# Fitting a helical minibinder to a PIN domain

A tyrosine on one of the target's helices anchored this site, with leucines around it and charged side chains at the margins. The target was a PIN domain-containing protein from Acidobacteriota, possibly a single domain of it, and the binder was a 69-residue minibinder.

Target sequence: MSYFTYDTSVIISRKLADLPGLPGSFLMSAVVLMELTASARDDSERKLYERLFRQYQQDNSLIVPDDDDWLLASRILFWLTQGRRRTARGKLKRMPTGAAQRMALDVLIAVSARRWKATVVTENYDDFKAIQRYCNTKVAKASDFFRRR

Starting binder: DEEERAERSRLFLALIIYLAYLNALARSPGSGGLSPEDVEELRREFRKYLEDALDDYERYREERRRRRQ

Predicted structure:
């Protein structure tokens, strides 16, 4: 069975027309649901996301980082943010502070998906390719994934 | 049973995607030719749909659990 999960970029950018005929079984990332819940526009919508979390949880279709995932994620985030990058011209370039914080969620999404051997489908392919250098995770460009039949 | 679970997972994913789309419309008034009031009405109606779908599935799951006992 082939599993896939979406990062938040796909959920906010995709249309319902893209869903029919998709291969494999979808698993929901708890990290993505956390992002969506935090973006809820009112308490009623927040509660709906909480109910959705429980539905995926009860169906064993929810990807949740475990303690080893958190440890690995911390290591990967350190490598991505603490000057592991080298410039082509020898100058040290640091990621903008906000970018490192946004990347923490992407790292958790990618690392936690590994246990299910789930492919992370994303509109931010280059970000996940950077993460892939440090962990064995599958990543697909959303444009390629949704063109397949 | 696994196929049924996969179908429900896709159903709720579709509902989540549509909710996210309506929220994006709310942030960009006039996009798609809808007024801010029209977007909020669609969001309200869709949330009711989602609540009903969740209620129905939770009822189904509770009935199934009781029959196994």
């Amino acid at each position: 069975m082939s599993y896939f999960t979406y990062d938040t970029s796909v959920i906010i950018s995709r249309k319902l027309a893209d869903l029919p005929g998709l291969p494999g079984s979808f698993l929901m990332s708890a990290v993505v649901l956390m992002e969506l819940t935090a973006s809820a526009r009112d308490d009623s919508e927040r509660k709906l996301y909480e109910r959705l979390f429980r539905q995926y949880q009860q169906d064993n279709s929810l990807i949740v980082p475990d303690d080893d995932d958190w440890l690995l994620a911390s290591r990967i985030l350190f490598w991505l943010t603490q000057g592991r990058r080298r410039t082509a011209r020898g100058k040290l370039k640091r990621m903008p502070t906000g970018a490192a914080q946004r990347m923490a969620l992407d790292v958790l999404i990618a690392v936690s998906a590994r246990r299910w051997k789930a492919t992370v489908v994303t509109e931010n392919y280059d970000d996940f390719k950077a993460i892939q250098r440090y962990c064995n995770t599958k990543v697909a460009k959303a444009s390629d994934f949704f063109r397949r039949r | 049973d696994e196929e049924e679970r996969a179908e429900r997972s896709r159903l709720f994913l579709a509902l989540i995607i549509y909710l996210a789309y309506l929220n994006a419309l709310a942030r960009s008034p006039g996009s798609g030719g809808l007024s801010p009031e029209d977007v909020e009405e669609l969001r309200r109606e869709f949330r009711k749909y989602l609540e009903d779908a969740l209620d129905d599935y939770e009822r189904y799951r509770e009935e199934r659990r009781r029959r196994r006992q």

The binder's first helix lay against that tyrosine, Tyr56, and the target's Tyr6, Phe26 and Leu52. Its second helix ran along the target's Leu48, Arg51, Gln55 and Asp59. All structures and outcomes here were computed, and none was checked by experiment. Each design added substitutions to the incumbent, the best binder up to that point.

## E2D+L54N

Judged against the starting binder, E2D+L54N had a far looser predicted hold on the target. The binder's Glu2 had rested on the target's Met1, and its Leu54 on the target's Arg51 and Gln55. The variant could not be placed reliably, so its contacts were unknown. Losing leucine's nonpolar surface was one plausible cause.

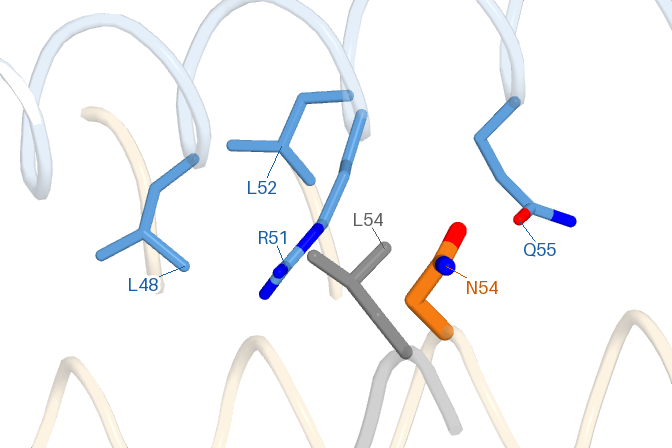
The L54N site beside the target's Leu48, Arg51, Leu52 and Gln55, with the old side chain gray, the new one orange and target residues blue. Throughout, dashed lines are the polar contacts of just the one model drawn; a bond that most other predictions lack is treated as absent in the text.

## R10A+F12Y

Under R10A+F12Y, predicted affinity moved upward, and this design became the incumbent. The binder's Tyr12 kept phenylalanine's packing against the target's Leu52 and Tyr56, while its hydroxyl allowed a hydrogen bond to the target's Gln55. Binder Ala10 still touched target Leu22 but gave up arginine's backbone hydrogen bonds, and binder Ser9 lost its bond to the target's Phe26 backbone. The hydroxyl was an attractive explanation, though never tested alone.

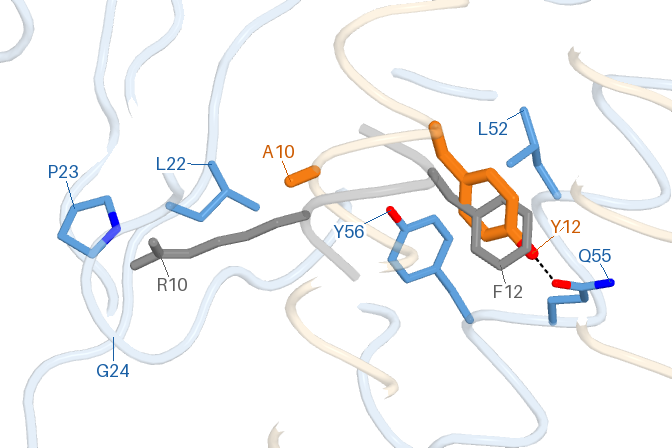
R10A and F12Y with the target's Leu22, Gly24, Leu52, Gln55 and Tyr56.

## L11F+G32S

Predicted binding under L11F+G32S was improved, and both substitutions were carried forward. Neither position, one in the first helix and one in the loop, touched the target consistently before or after. Elsewhere, the binder's Arg8 gained a salt bridge to target Asp59, and its Ser9 recovered the bond to target Phe26. Any benefit was presumably indirect.

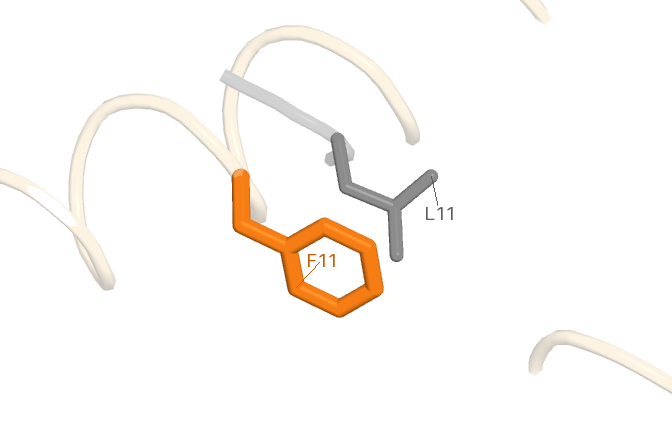
The binder's L11F site, with no target residue near enough to draw.

## R8F+L19Y

Next came R8F+L19Y, which sharply lowered predicted affinity and was discarded. The binder's Arg8 had paired with target Asp59, and its Leu19 had lain against target Glu45 and Tyr49. No dependable complex emerged. Phenylalanine cannot form that salt bridge, although the bulkier tyrosine was also a suspect.

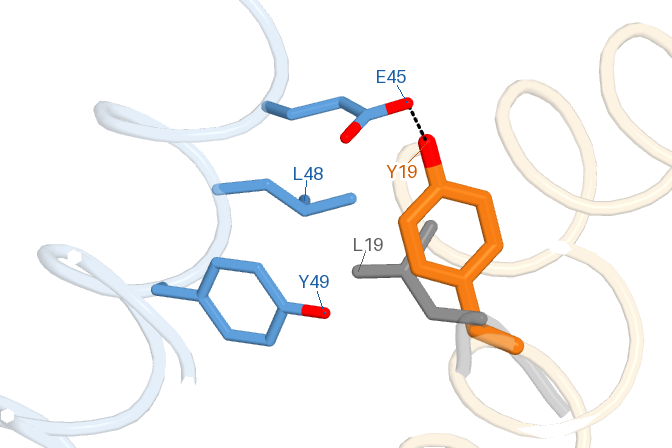
The L19Y site near the target's Glu45, Leu48 and Tyr49.

## A14N+L19Y

With A14N+L19Y, the modelled hold was neither firmer nor looser, and the incumbent stayed. Binder Tyr19 retained leucine's packing and added a hydrogen bond to target Glu45. Binder Asn14 reached the target's Leu19, which alanine had only grazed, while binder Tyr12 lost its bond to target Gln55. Since tyrosine could be accommodated here, R8F became the likelier cause of the preceding loss.

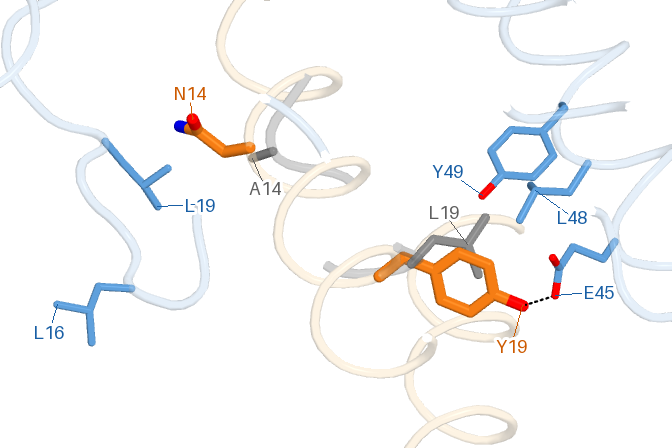
A14N and L19Y with the target's Leu16, Leu19, Glu45 and Tyr49.

## L13I+E51Q

Under L13I+E51Q, computed affinity fell steeply, leaving the incumbent in place. The binder's Leu13 had nestled among the target's Tyr6, Leu19 and Phe26, with its backbone hydrogen-bonded to target Tyr56. Isoleucine kept the aromatic neighbours but lost the leucine contact and the bond. Binder Gln51 settled against target Leu48, which glutamate had merely brushed. Isoleucine branches closer to the backbone, and may have fitted this pocket poorly.

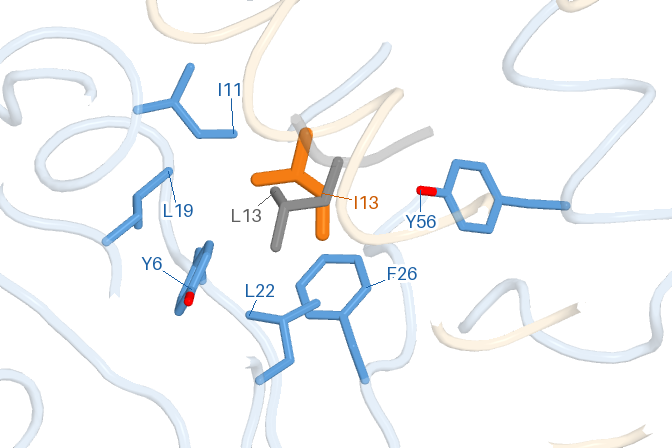
L13I among the target's Tyr6, Leu19, Phe26 and Tyr56.

## A14V+R47N

Predicted binding under A14V+R47N was preserved, and the incumbent was retained. Binder Asn47 still lay on target Leu48 but lacked arginine's salt bridges to target Asp42 and Glu45. Binder Val14 picked up contact with the target's Leu19. Either those salt bridges were worth little, or new packing offset their loss.

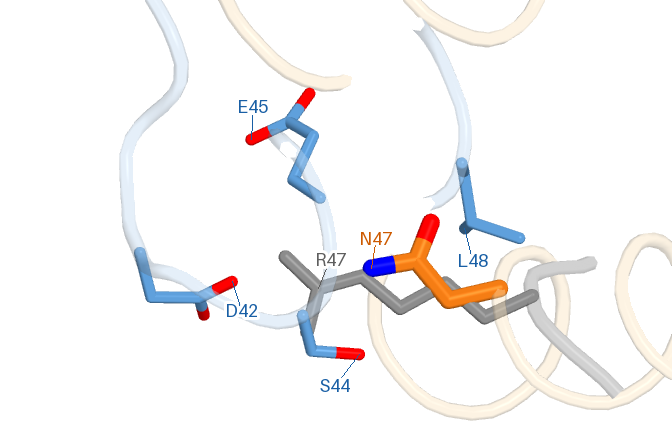
R47N beside the target's Asp42, Ser44, Glu45 and Leu48.

## R5L+L19Q

R5L+L19Q greatly lowered predicted affinity relative to the incumbent and was dropped. The binder's Arg5 had lain against target Asp59 and hydrogen-bonded to its backbone, which a leucine side chain cannot do. Glutamine also put a polar group where binder Leu19 had met target Glu45 and Tyr49. The variant's placement was too uncertain to separate these explanations.

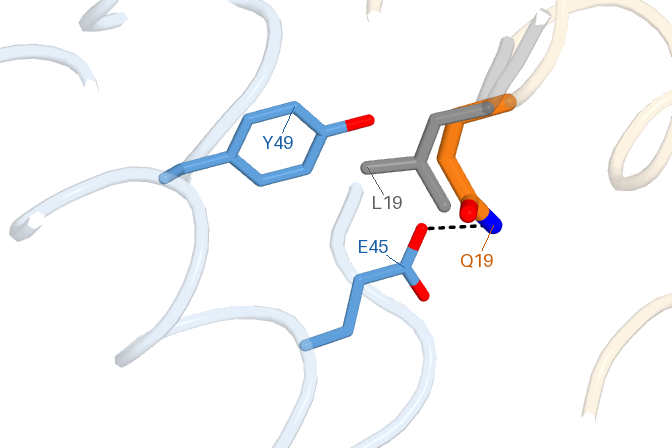
The L19Q site with the target's Glu45 and Tyr49.

## S9F+Y57H

The predicted hold of S9F+Y57H was much looser, so the incumbent stood. The binder's Ser9 had bridged the target's Phe26 backbone and Tyr56, whereas its Tyr57 had scarcely reached target Gln55. No trustworthy arrangement was found for the variant. A large ring in place of a small hydrogen-bonding side chain seemed the likelier problem.

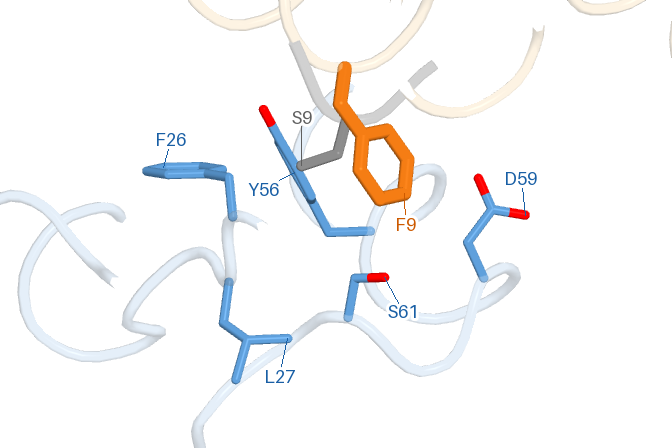
The S9F site near the target's Phe26, Leu27, Tyr56, Asp59 and Ser61.

## R27E+L50I

Under R27E+L50I, predicted affinity did not move appreciably, and neither substitution was kept. Binder Glu27 turned a like-charge encounter with target Arg41 into a salt bridge, but lost arginine's hydrogen bond to the target's Ser39 backbone. Binder Ile50 kept target Leu48 and lost target Leu52. Better charge matching thus brought no net gain in this pairing.

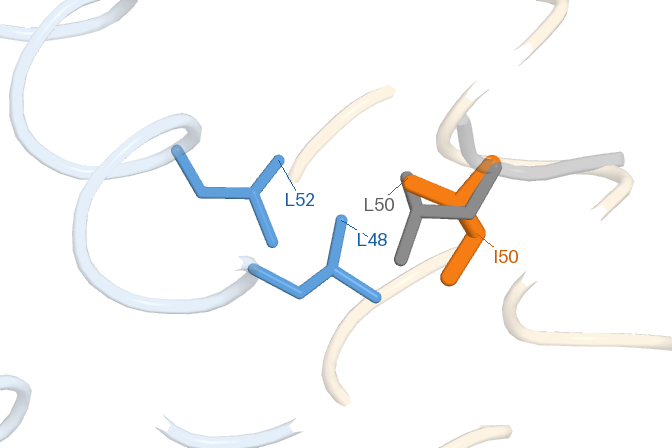
L50I against the target's Leu48 and Leu52.

## S9A+L54F

Modelled binding under S9A+L54F was severely impaired, and the design was set aside. Alanine removed the hydroxyl with which binder Ser9 reached the target's Phe26 backbone. Phenylalanine enlarged binder Leu54, which had fitted against target Arg51 and Gln55. Again the complex could not be modelled convincingly, and either substitution could have been responsible.

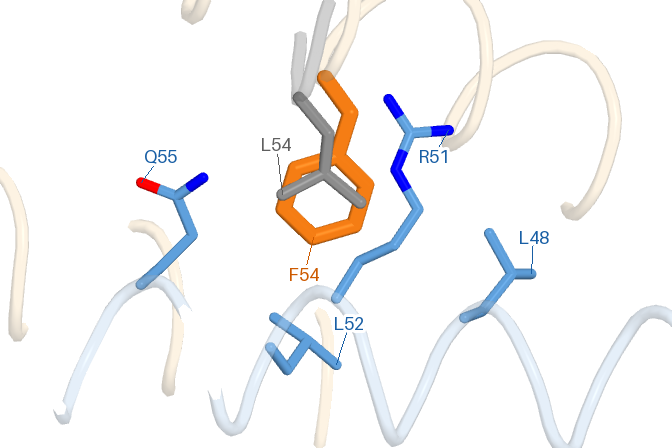
The L54F site beside the target's Leu48, Arg51, Leu52 and Gln55.

## R5Y+Y12S

For R5Y+Y12S, predicted affinity was far lower, and the incumbent remained. Binder Ser12 still hydrogen-bonded to target Gln55 and touched target Tyr56, but no longer packed against target Leu52 or Gln55. Binder Tyr5 hardly met target Asp59 and lost arginine's bond to that backbone. The result suggested that a hydroxyl at position 12 could not replace the ring, although R5Y clouded the comparison.

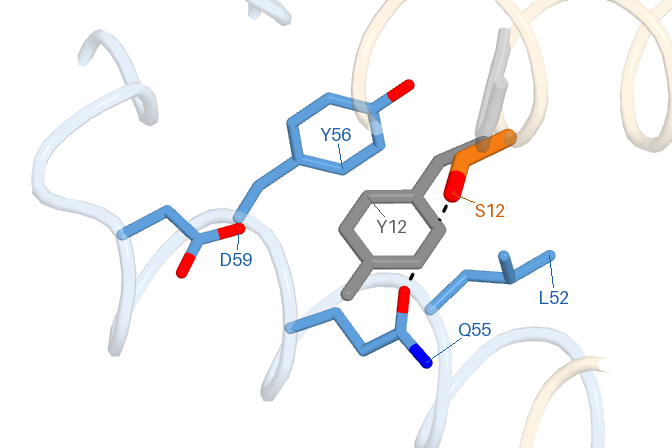
Y12S with the target's Leu52, Gln55, Tyr56 and Asp59.

## L50M+D55A

Judged against the incumbent, L50M+D55A had a firmer predicted hold and took its place. Binder Met50 kept target Leu48 but lost target Leu52, which binder Leu54 now contacted. Binder Ala55 surrendered aspartate's salt bridge to target Arg51, while the backbone of binder Glu51 gained a hydrogen bond to that arginine. The second helix may have seated better, helped by alanine's helical preference, but the contacts alone did not explain the gain.

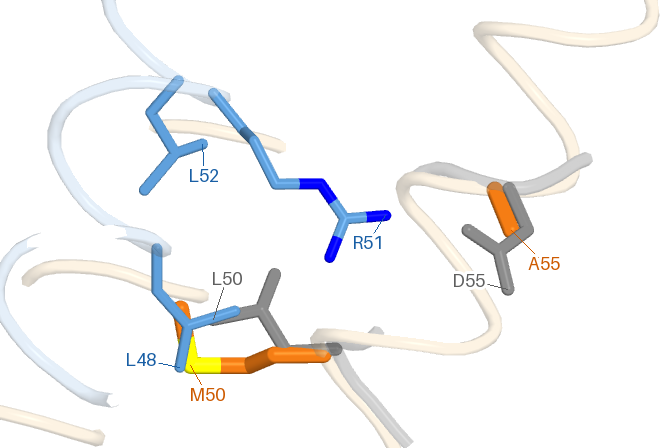
L50M and D55A with the target's Leu48, Arg51 and Leu52.

## L13N+I16T

Under L13N+I16T, expected affinity dropped heavily, and the pair was rejected. Both new binder side chains hydrogen-bonded to target Tyr56, and Thr16 kept isoleucine's contact with target Leu52. However, binder Asn13 lost target Tyr6, and binder Ser9 lost its bonds to target Phe26 and Tyr56. The new hydrogen bonds probably could not repay the cost of burying polar groups in a greasy patch.

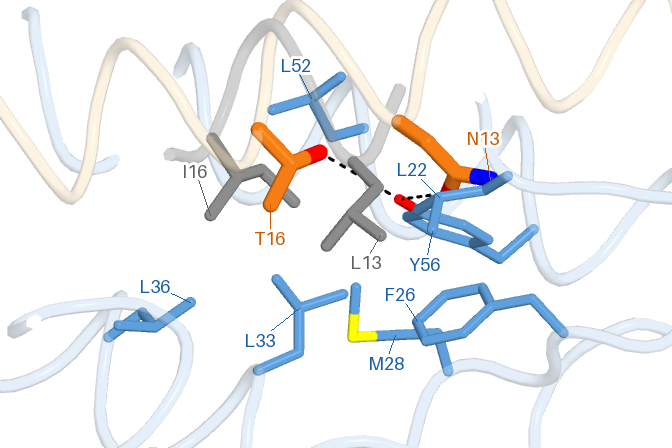
L13N and I16T with the target's Leu22, Phe26, Leu52 and Tyr56.

## S9K+L13F

Predicted binding under S9K+L13F was badly impaired, and the incumbent held. Binder Lys9 retained serine's hydrogen bonds and added others to the target's Gly24 backbone and Ser61. Binder Phe13 kept leucine's contacts and extended to target Ile11, Leu19, Leu22 and Met28. These richer contacts did not account for the loss; crowding or partial burial of lysine's charge might have.

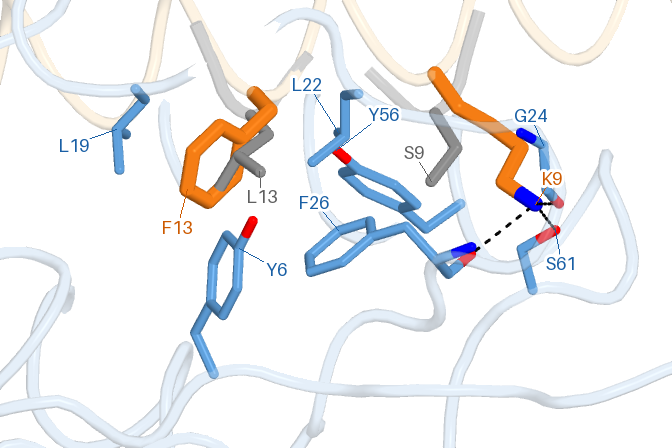
S9K and L13F with the target's Tyr6, Leu19, Gly24, Phe26, Tyr56 and Ser61.

## R8E+R47H

R8E+R47H lowered computed affinity by a large margin and was not kept. Binder Glu8 placed a negative charge beside target Asp59, where arginine had formed a salt bridge. Binder His47 retained target Ser44 and Leu48 but lost the bridge to target Asp42. Because an earlier design had tolerated losing Arg47, repulsion at position 8 was the more persuasive explanation.

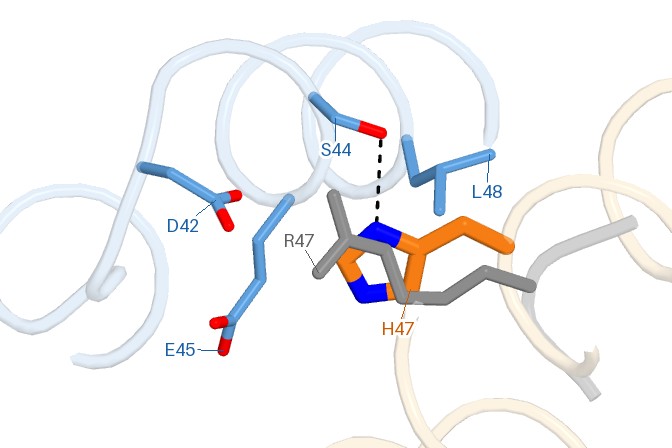
R47H beside the target's Asp42, Ser44, Glu45 and Leu48.

## E40D+E51N

The predicted hold of E40D+E51N was essentially unchanged, and the incumbent stayed. Binder Asp40 lost glutamate's faint contact with target Arg41. Binder Asn51 kept the backbone hydrogen bond to target Arg51 and added one from its side chain. Both positions appeared peripheral, which also pointed to L13I as the likelier culprit in L13I+E51Q.

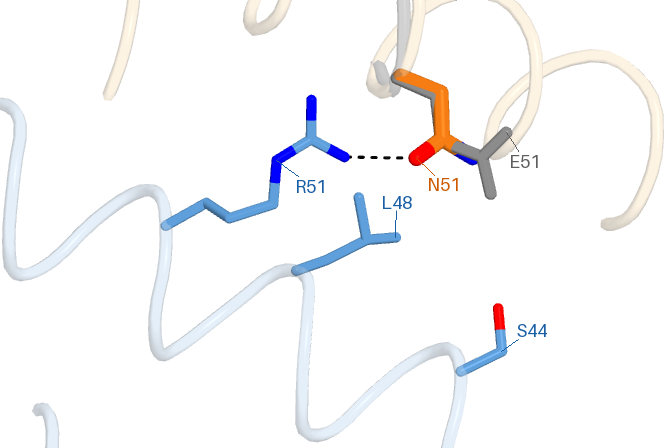
E51N near the target's Ser44, Leu48 and Arg51.

## The resulting binder

The best design overall carried R10A+L11F+F12Y+G32S+L50M+D55A. It was predicted to bind far better than the starting binder, with a confidently modelled interface.

Final binder: DEEERAERSAFYLALIIYLAYLNALARSPGSSGLSPEDVEELRREFRKYMEDALADYERYREERRRRRQ

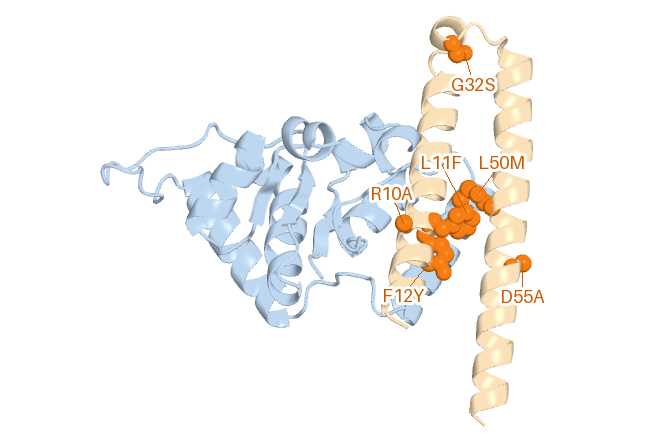
The final complex, with the target pale blue, the binder pale orange and the side chains that differ from the start as orange spheres.

## What this target wants

The predictions favored a closely fitted first helix around the target's Tyr56. On the binder, that meant a small hydroxyl-bearing serine at 9, an aromatic ring at 12, preferably tyrosine, leucine at 13 and a nonpolar side chain at 16. Position 19 accommodated leucine or tyrosine. Arginines at binder positions 5 and 8 suited the target's Asp59. On the second helix, the models favored flexible nonpolar packing at 50 against target Leu48, and leucine at 54 against target Arg51 and Leu52.

Binder positions 14, 27 and 40 appeared more forgiving, as did asparagine at 47 or 51, and the salt bridge from 55 was dispensable. The predictions argued against negative charge near target Asp59, polar replacements in the hydrophobic center, and resizing or reshaping binder positions 9, 13 and 54. Because substitutions always came in pairs, these preferences remained inferences, and additional contacts did not reliably bring stronger predicted binding.